Scientist: The target is Rpo5, a subunit of the DNA-directed RNA polymerase of Nitrosopumilus maritimus. Its site spans strands, neighbouring loops and a helical edge. The binder is an antibody Fv, numbered sequentially along each chain.

Target: MATKKNQILVPDHIYVPKHEIISKTEAEEVLKKYNCKPTELPLIFVNDPAILGLGVKPGDMIKITRKSPTAGEGLYYRYVVEV

Starting binder: VH: EVQLVQSGAEVKKPGASVKVSCKASGYIYPSDSIHWVRQAPGQGLEWIGYIYPSSGITTYRRKFQGRVTMTADTSTSTVYMELSSLRSEDTAVYYCARLYYYIEAFDYWGQGTLVTVSS VL: DVQVTQSPSSLSASVGDRVTITCRSSQSSDGGFFNSFISWYLHKPGKAPQLLIYEESNRASGVPDRFSGSGSGTDFTLTISSLQPEDFATYYCQQTYGLLSTFGQGTKVEIK

A model of the two together, with the target as the first chain:
């Protein structure tokens, strides 16, 4: 018997940085700048709680924006894959 | 709360292989990764590589490419690291550790597995 | 290949002293488009490493206030404001860059 999967929510004490889908053009620029294949990036899986509700598909790239008290914004990328 | 429990100590001869297990209890997020880190006697921590347990996708440090294989069994929540063509300098304590997606740091570590390679 | 160098390799200090350990990386943490994070770990013989600081300056859960981290770019510090007897350990900085991890060589802190 299948039951609805329980999801573990992000702990309240951890600041969750902004996650957003970027355009294919921007994604290609990121890959070219760092001379890497998409699968060489850190990955994020389509079922991850951090991106539920964003409408992502495998092959999308997620830009993650973290705020630092001292350095301002840090930009990070993850490549969306399916399980 | 996550706990990582590793298999017991191993004694091996040069040229053999060793396979160390790391069983997770508690929830591992789909995008968390399990990393392997070792410490030889009198030395610092040395990173080996990682696996995404949800998919089996791996990345190895170049030094270990060709000698290390990491695998995952999602049905038992266990990851494995196999190191082949063992040499005496592979004698070390081997740790598995979770890299937590939201903080990008190793927040849970296994207890360590001593692998001794002796002639 | 990222290189991470700690200084000093060892030090001796008295209970109550302020201790500072530095970490320098060949890969800048503040100019990148990839995940680049500095973490600090405490390691005692016979035990697993313990996370102290993540994302350069955030204390992990349960870590006492006397531990603090700072820095940006290529230079980072771990500070213990008032050394306690239980702080005898080896401390490692670690940089993650695109999930590839590099540890410093370690700093052994001995209590006089």
């Amino acid at each position: 018997m299948a039951t609805k999967k329980n999801q573990i929510l992000v702990p309240d004490h951890i600041y969750v940085p902004k996650h957003e889908i970027i355009s294919k053009t921007e994604a290609e620029e990121v890959l070219k700048k760092y001379n890497c294949k998409p699968t060489e990036l850190p990955l994020i899986f389509v079922n991850d709680p951090a991106i539920l509700g964003l409408g992502v598909k495998p092959g999308d790239m997620i830009k993650i924006t973290r705020k630092s008290p001292t350095a301002g914004e840090g930009l990070y990328y993850r490549y969306v894959v399916e399980v | 709360e996550v706990q990582l429990v590793q298999s017991g100590a191993e004694v091996k001869k040069p040229g053999a292989s060793v396979k160390v297990s790391c069983k997770a209890s508690g929830y591992i997020y789909p995008s968390d990764s399990i990393h392997w880190v070792r410490q030889a006697p009198g030395q610092g921590l040395e990173w080996i590589g990682y696996i995404y347990p949800s998919s089996g996708i791996t990345t190895y440090r170049r030094k270990f490419q060709g000698r290390v294989t990491m695998t995952a069994d999602t049905s038992t929540s266990t990851v494995y690291m196999e190191l082949s063509s063992l040499r005496s300098e592979d004698t070390a304590v081997y740790y598995c550790a979770r890299l937590y997606y939201y903080i990008e740091a190793f927040d849970y570590w296994g207890q360590g597995t001593l692998v001794t390679v002796s002639s | 290949d990222v290189q991470v160098t700690q200084s000093p390799s060892s030090l001796s200090a008295s209970v109550g002293d302020r201790v500072t350990i530095t970490c320098r990386s060949s890969q800048s943490s503040d100019g990148g488009f990839f995940n680049s994070f500095i973490s600090w770990y405490l390691h005692k013989p016979g035990k697993a490493p313990q996370l102290l600081i993540y994302e350069e300056s955030n204390r992990a859960s349960g870590v006492p206030d006397r531990f603090s981290g700072s820095g940006s770019g290529t230079d980072f510090t771990l500070t213990i404001s008032s050394l306690q007897p239980e702080d005898f350990a080896t401390y490692y900085c670690q940089q993650t860059y695109g999930l590839l991890s590099t540890f410093g060589q370690g700093t052994k802190v001995e209590i006089k």

How do they meet?

Colleague: The structures and binding effects, however plausible, are all computed rather than measured. Heavy Ser31 and Tyr52 hold the target strand from Leu43 to Phe45, heavy CDR3 reaches target Ile14, His19 and Arg78, and the light chain covers target Tyr34, Leu41, Pro42 and Tyr76.

Scientist: What happens in the first round, with light Phe34→Met/Asn35→Tyr/Ser36→Trp?

Colleague: It ranks about level, so the parent sequence stays. In a shifted pose, the tryptophan lies against target Ser68 and Ala71 to Gly74, hydrogen-bonding to the Glu73 backbone. Light residues 34 and 35 give up target Leu41 and Tyr76, which may offset that gain.

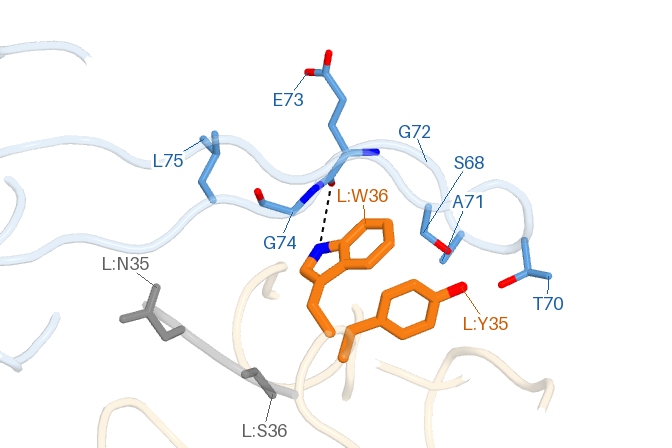
Light Ser36→Trp and Asn35→Tyr, with old side chains gray and new ones orange, beside target Ser68 and Thr70 to Leu75 in blue. In every panel, a dashed line is a polar contact in that particular model; the text counts only contacts that most of the models share.

Scientist: And heavy Tyr29→Arg?

Colleague: That comes out ahead in the prediction and is carried forward. In CDR1, the tyrosine touches target Pro49 and hydrogen-bonds to the Ile8 and Leu9 backbones. Arginine instead forms a salt bridge with target Asp48, so charge pairing seems the more useful interaction here.

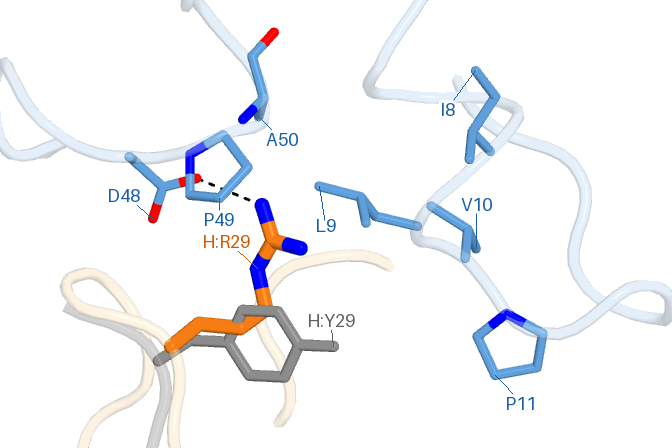
Heavy Tyr29→Arg near target Ile8, Leu9, Asp48 and Pro49.

Scientist: What about heavy Arg29→Ser/Ser54→Ala with light Phe33→Ser?

Colleague: It ranks far worse. The salt bridge to target Asp48 becomes a hydrogen bond, while heavy residue 54 stays marginal. Light Phe33, in CDR1, nestles among target Val30, Tyr34, Cys36, Leu41 and Tyr77, whereas serine offers only a hydrogen bond to Tyr34. Either loss could contribute.

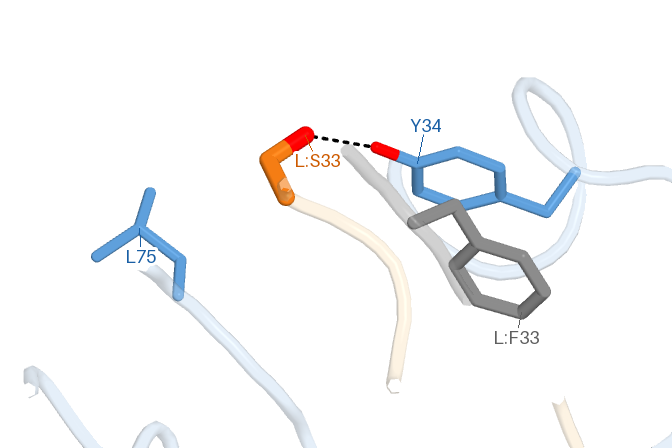
Light Phe33→Ser with target Tyr34 and Leu75.

Scientist: How does light Ser29→Ile/Leu99→Gln fare?

Colleague: The modelled interface deteriorates. Light Leu99, in CDR3, rests on target Glu40, Leu41 and Pro42, but polar glutamine only grazes the target, and the pose moves. Light residue 29 makes no lasting contact either way, though it may share the blame.

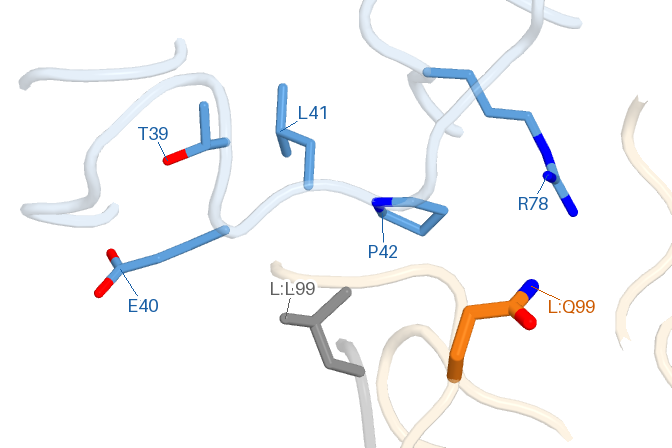
Light Leu99→Gln beside target Thr39 to Pro42 and Arg78.

Scientist: And heavy Ser54→Val/Ser55→Ala with light Phe33→Gly?

Colleague: This ranks worse. In heavy CDR2, valine reaches target Val83 and alanine stays against target Phe45. Glycine keeps the backbone hydrogen bond to target Tyr34 but cannot replace the ring's packing. Heavy Arg29 also loses its salt bridge, so the cause is not isolated.

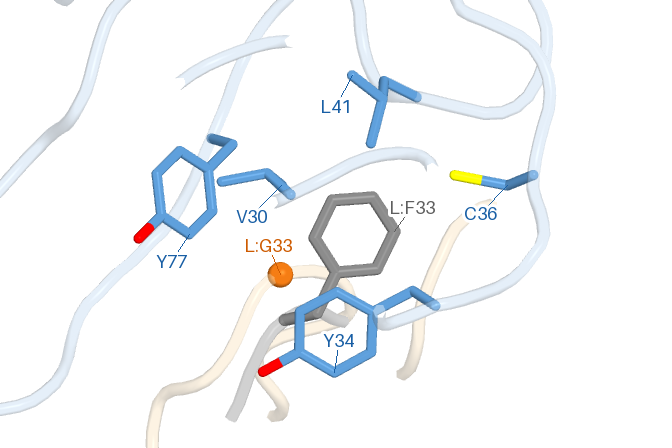
Light Phe33→Gly among target Val30, Tyr34, Cys36, Leu41 and Tyr77.

Scientist: What does heavy Ser55→Ala do alongside light Leu99→Gly?

Colleague: The pair is predicted to be tolerated, with no gain, and is not kept. Alanine meets target Phe45 as serine does, suggesting the hydroxyl is dispensable. Glycine gives up the packing on target Glu40 to Pro42, while heavy Tyr100 and Tyr102 pick up target Gln7.

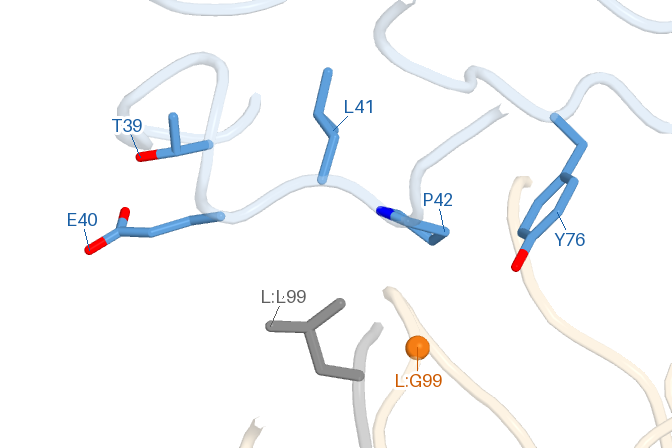
Light Leu99→Gly with target Thr39 to Pro42 and Tyr76.

Scientist: And light Leu99→Gly alone?

Colleague: It probably ranks worse. Glycine only brushes target Pro42, and new contacts from light CDR1 do not seem to compensate. Leucine's nonpolar bulk looks useful, although the previous round shows its loss can be absorbed.

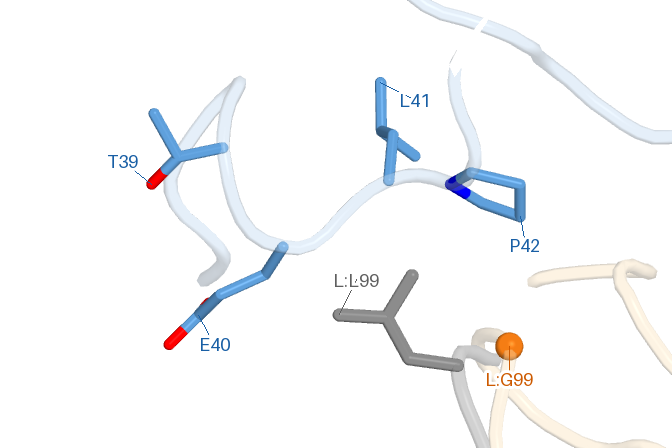
Light Leu99→Gly beside target Thr39 to Pro42.

Scientist: What comes of light Phe34→Pro/Gly98→Leu?

Colleague: The modelled interface improves, and this becomes the parent sequence. Light residue 34 moves from target Leu41 to target Tyr34. In CDR3, where glycine hardly reaches target Pro42, leucine presses against both it and target Tyr34. Better filling of this hydrophobic patch is a plausible reason, but neither edit can be credited separately.

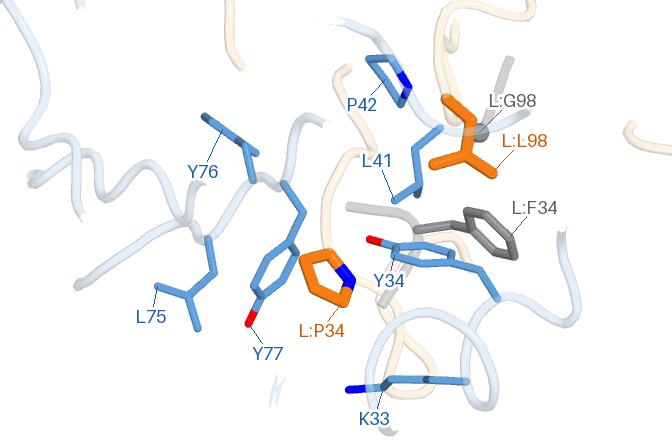
Light Phe34→Pro/Gly98→Leu with target Tyr34, Leu41 and Pro42.

Scientist: How about light Ser29→Ile by itself?

Colleague: It comes out behind in the prediction. This CDR1 serine has no stable target partner, and isoleucine merely skims target Tyr34. The heavy chain even gains hydrogen bonds, so the contacts do not explain the result.

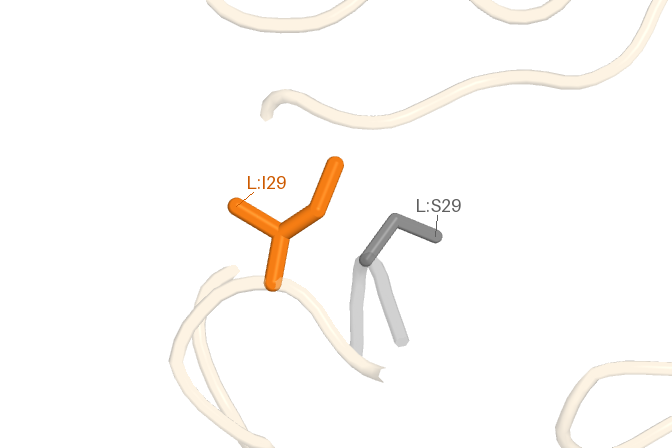
Light Ser29→Ile, with no target residue near enough to draw.

Scientist: And light Phe33→Ile?

Colleague: The ranking is about unchanged, and phenylalanine stays. In this parent sequence the ring lies only against target Tyr34, and isoleucine does the same. A sizeable hydrophobic side chain appears sufficient in this setting, without being aromatic.

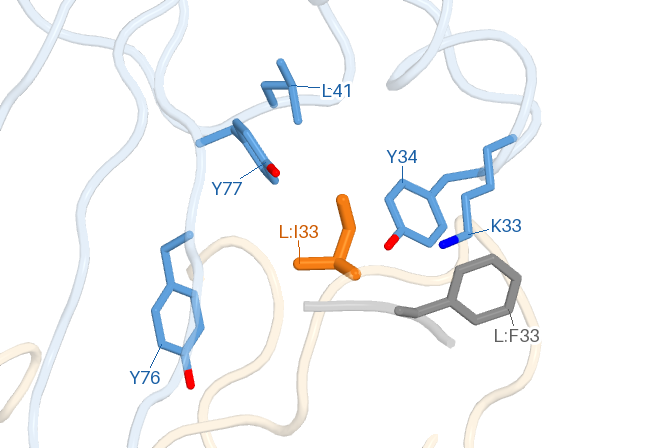
Light Phe33→Ile near target Lys33, Tyr34 and Tyr77.

Scientist: What about heavy Tyr102→Leu with light Ser29→Ile/Gly31→Asp?

Colleague: They come out level and are not adopted. In heavy CDR3, leucine trades the tyrosine's contacts with target Ile14, Val16, Pro17 and Ala50 for Val10. The hydrogen bond to target Arg66 survives, since it uses the binder's backbone. Light Ile29 reaches target Thr70, and light Asp31 finds no steady partner.

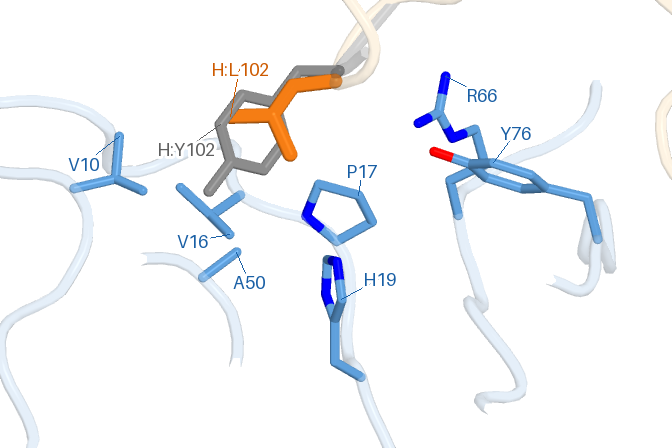
Heavy Tyr102→Leu with target Val10, Val16, Pro17, Ala50 and Arg66.

Scientist: And heavy Tyr27→Phe/Tyr100→Ile/Tyr101→Asp?

Colleague: The combination is predicted to be advantageous and joins the parent sequence. Yet none of the new residues holds the target steadily. Heavy residue 27 leaves the edge of target Pro49, residue 100 leaves target Ile14, and residue 101 leaves target His19, Ile44, Ala50 and Arg78. The pose shifts, bringing heavy Tyr102 onto target His19 and Ile64 and letting heavy Glu104 hydrogen-bond to target Tyr76. The benefit may come from this reseating of CDR3.

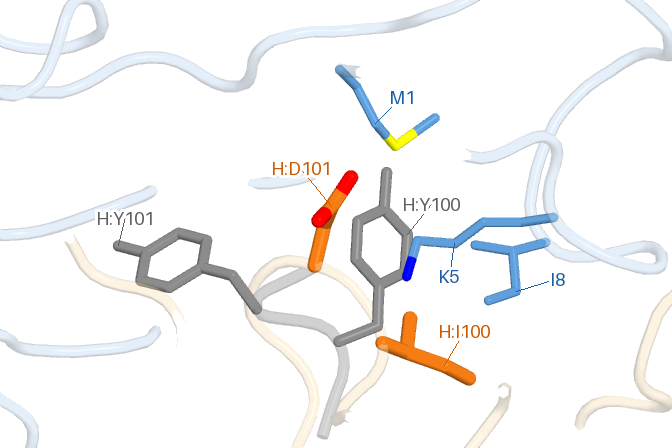
Heavy Tyr101→Asp and Tyr100→Ile with target Met1, Lys5 and Ile8.

Scientist: What does light Glu55→Pro do?

Colleague: It is predicted to be damaging. This CDR2 glutamate forms a salt bridge with target Arg66, whereas proline manages only a backbone hydrogen bond. The pose changes, and heavy Tyr102 loses target His19, Ile64 and Arg66. Lost charge or proline's rigidity could be responsible.

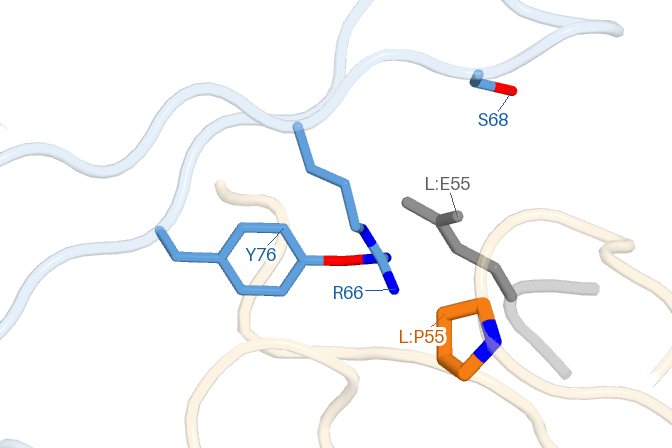
Light Glu55→Pro beside target Arg66, Ser68 and Tyr76.

Scientist: And light Tyr97→Gln?

Colleague: It ranks much the same, so the parent sequence stands. The CDR3 tyrosine leans on target Tyr34 and hydrogen-bonds to its backbone. Glutamine does neither in the shifted pose, suggesting those contacts are dispensable or balanced by new ones, such as the salt bridge from heavy Glu1 to target Lys5.

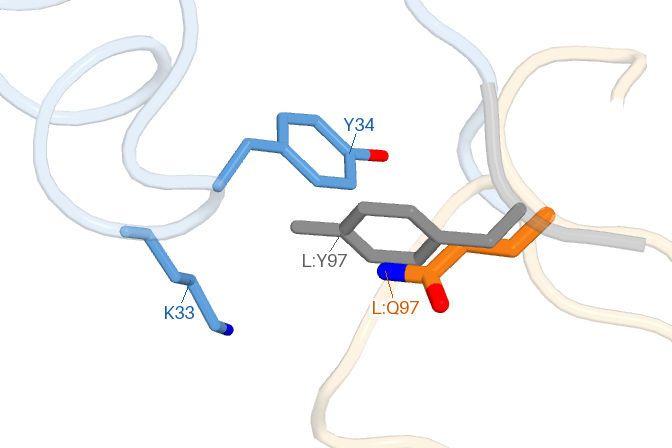
Light Tyr97→Gln with target Lys33 and Tyr34.

Scientist: How does heavy Ile103→Trp fare with light Pro34→Tyr/Ala60→Ser?

Colleague: The prediction is a draw, and nothing is carried forward. Tryptophan keeps target Arg66 and adds Tyr15. The new light tyrosine retains the backbone hydrogen bond to target Tyr34, and adds packing there and on target Lys33. Light residue 60 stays out of contact. The altered pose also puts heavy Arg29 near target Arg78, where repulsion might cancel the gains.

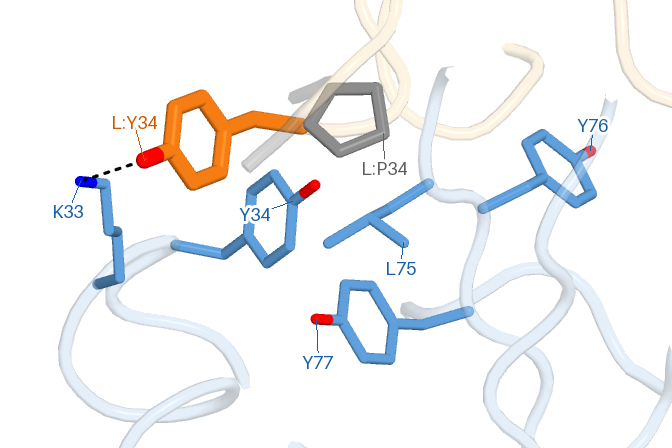
Light Pro34→Tyr near target Lys33, Tyr34 and Leu75 to Tyr77.

Scientist: What about heavy Ser31→Glu/Ile100→Val?

Colleague: It comes out far behind, and the prediction cannot place the binder reliably, so new contacts are unknown. In the parent sequence, heavy Ser31 tucks against target Ile44 and hydrogen-bonds to target Asp48 and the Phe45 backbone. A longer, acidic side chain could crowd that spot and repel the aspartate. Heavy Ile100 has no steady contact, making glutamate the likelier, though unproven, cause.

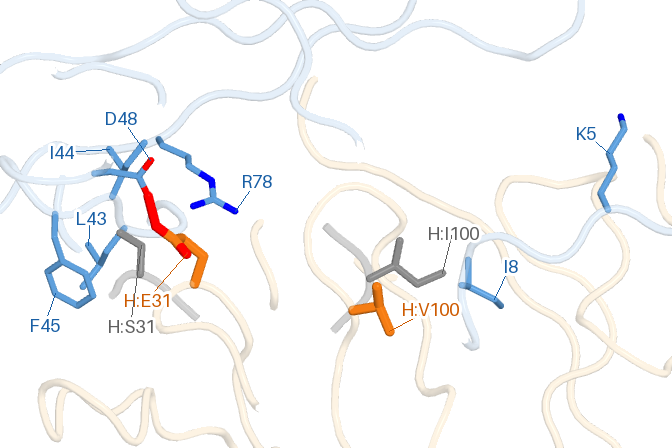
Heavy Ser31→Glu/Ile100→Val with target Ile44, Phe45, Asp48 and Arg78.

Scientist: And light Tyr54→Ala/Tyr97→Ile?

Colleague: These are predicted to be tolerated, without advantage, and are not kept. Light Tyr54, in the framework, only grazes target Pro69, so alanine has little to lose. Isoleucine stays against target Tyr34 in a shifted pose but drops the hydrogen bond, again suggesting that light residue 97 is permissive.

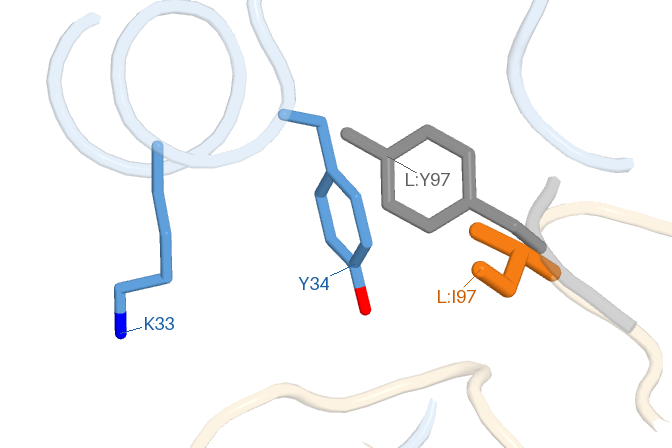
Light Tyr97→Ile beside target Lys33 and Tyr34.

Scientist: Which design is best overall?

Colleague: The one carrying heavy Tyr27→Phe/Tyr29→Arg/Tyr100→Ile/Tyr101→Asp and light Phe34→Pro/Gly98→Leu. It ranks far better than the start, with a confidently predicted interface.

Final binder: VH: EVQLVQSGAEVKKPGASVKVSCKASGFIRPSDSIHWVRQAPGQGLEWIGYIYPSSGITTYRRKFQGRVTMTADTSTSTVYMELSSLRSEDTAVYYCARLIDYIEAFDYWGQGTLVTVSS VL: DVQVTQSPSSLSASVGDRVTITCRSSQSSDGGFPNSFISWYLHKPGKAPQLLIYEESNRASGVPDRFSGSGSGTDFTLTISSLQPEDFATYYCQQTYLLLSTFGQGTKVEIK

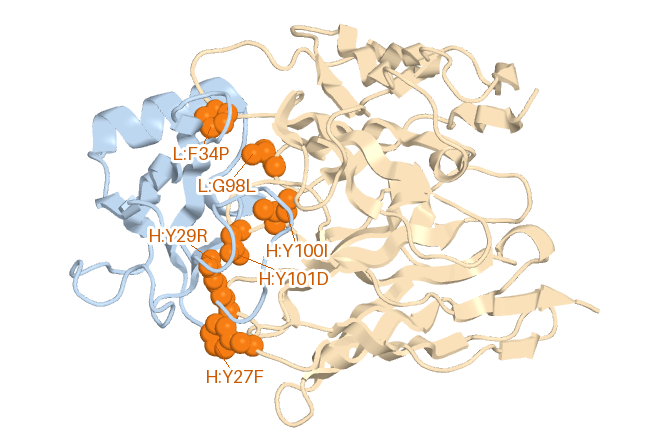
The whole final complex, with the target pale blue, the binder pale orange and side chains that differ from the start as orange spheres.

Scientist: So what does this target want from a binder?

Colleague: The predictions favor a small hydrogen-bonding residue at heavy 31, with heavy Tyr52 and Ile57 covering target Leu43 and Phe45, although those positions are never varied. Around target Tyr34, Leu41 and Pro42, they favor hydrophobic bulk: phenylalanine or isoleucine at light 33, light Leu98 together with Pro34, and probably light Leu99. Target Arg66 suits an acidic partner at light 55, while heavy Tyr102 and Glu104 engage target His19 and Tyr76 once the heavy tyrosines at 27, 100 and 101 are replaced. Arginine is preferred to tyrosine at heavy 29, though its salt bridge is absent from the final interface.

They argue against proline at light 55 and isoleucine alone at light 29, and, from combined edits, against glutamate at heavy 31 and tiny residues at light 33. Extra aromatic contact does not by itself secure better predicted binding, so each side chain is best judged by how the whole binder settles around it.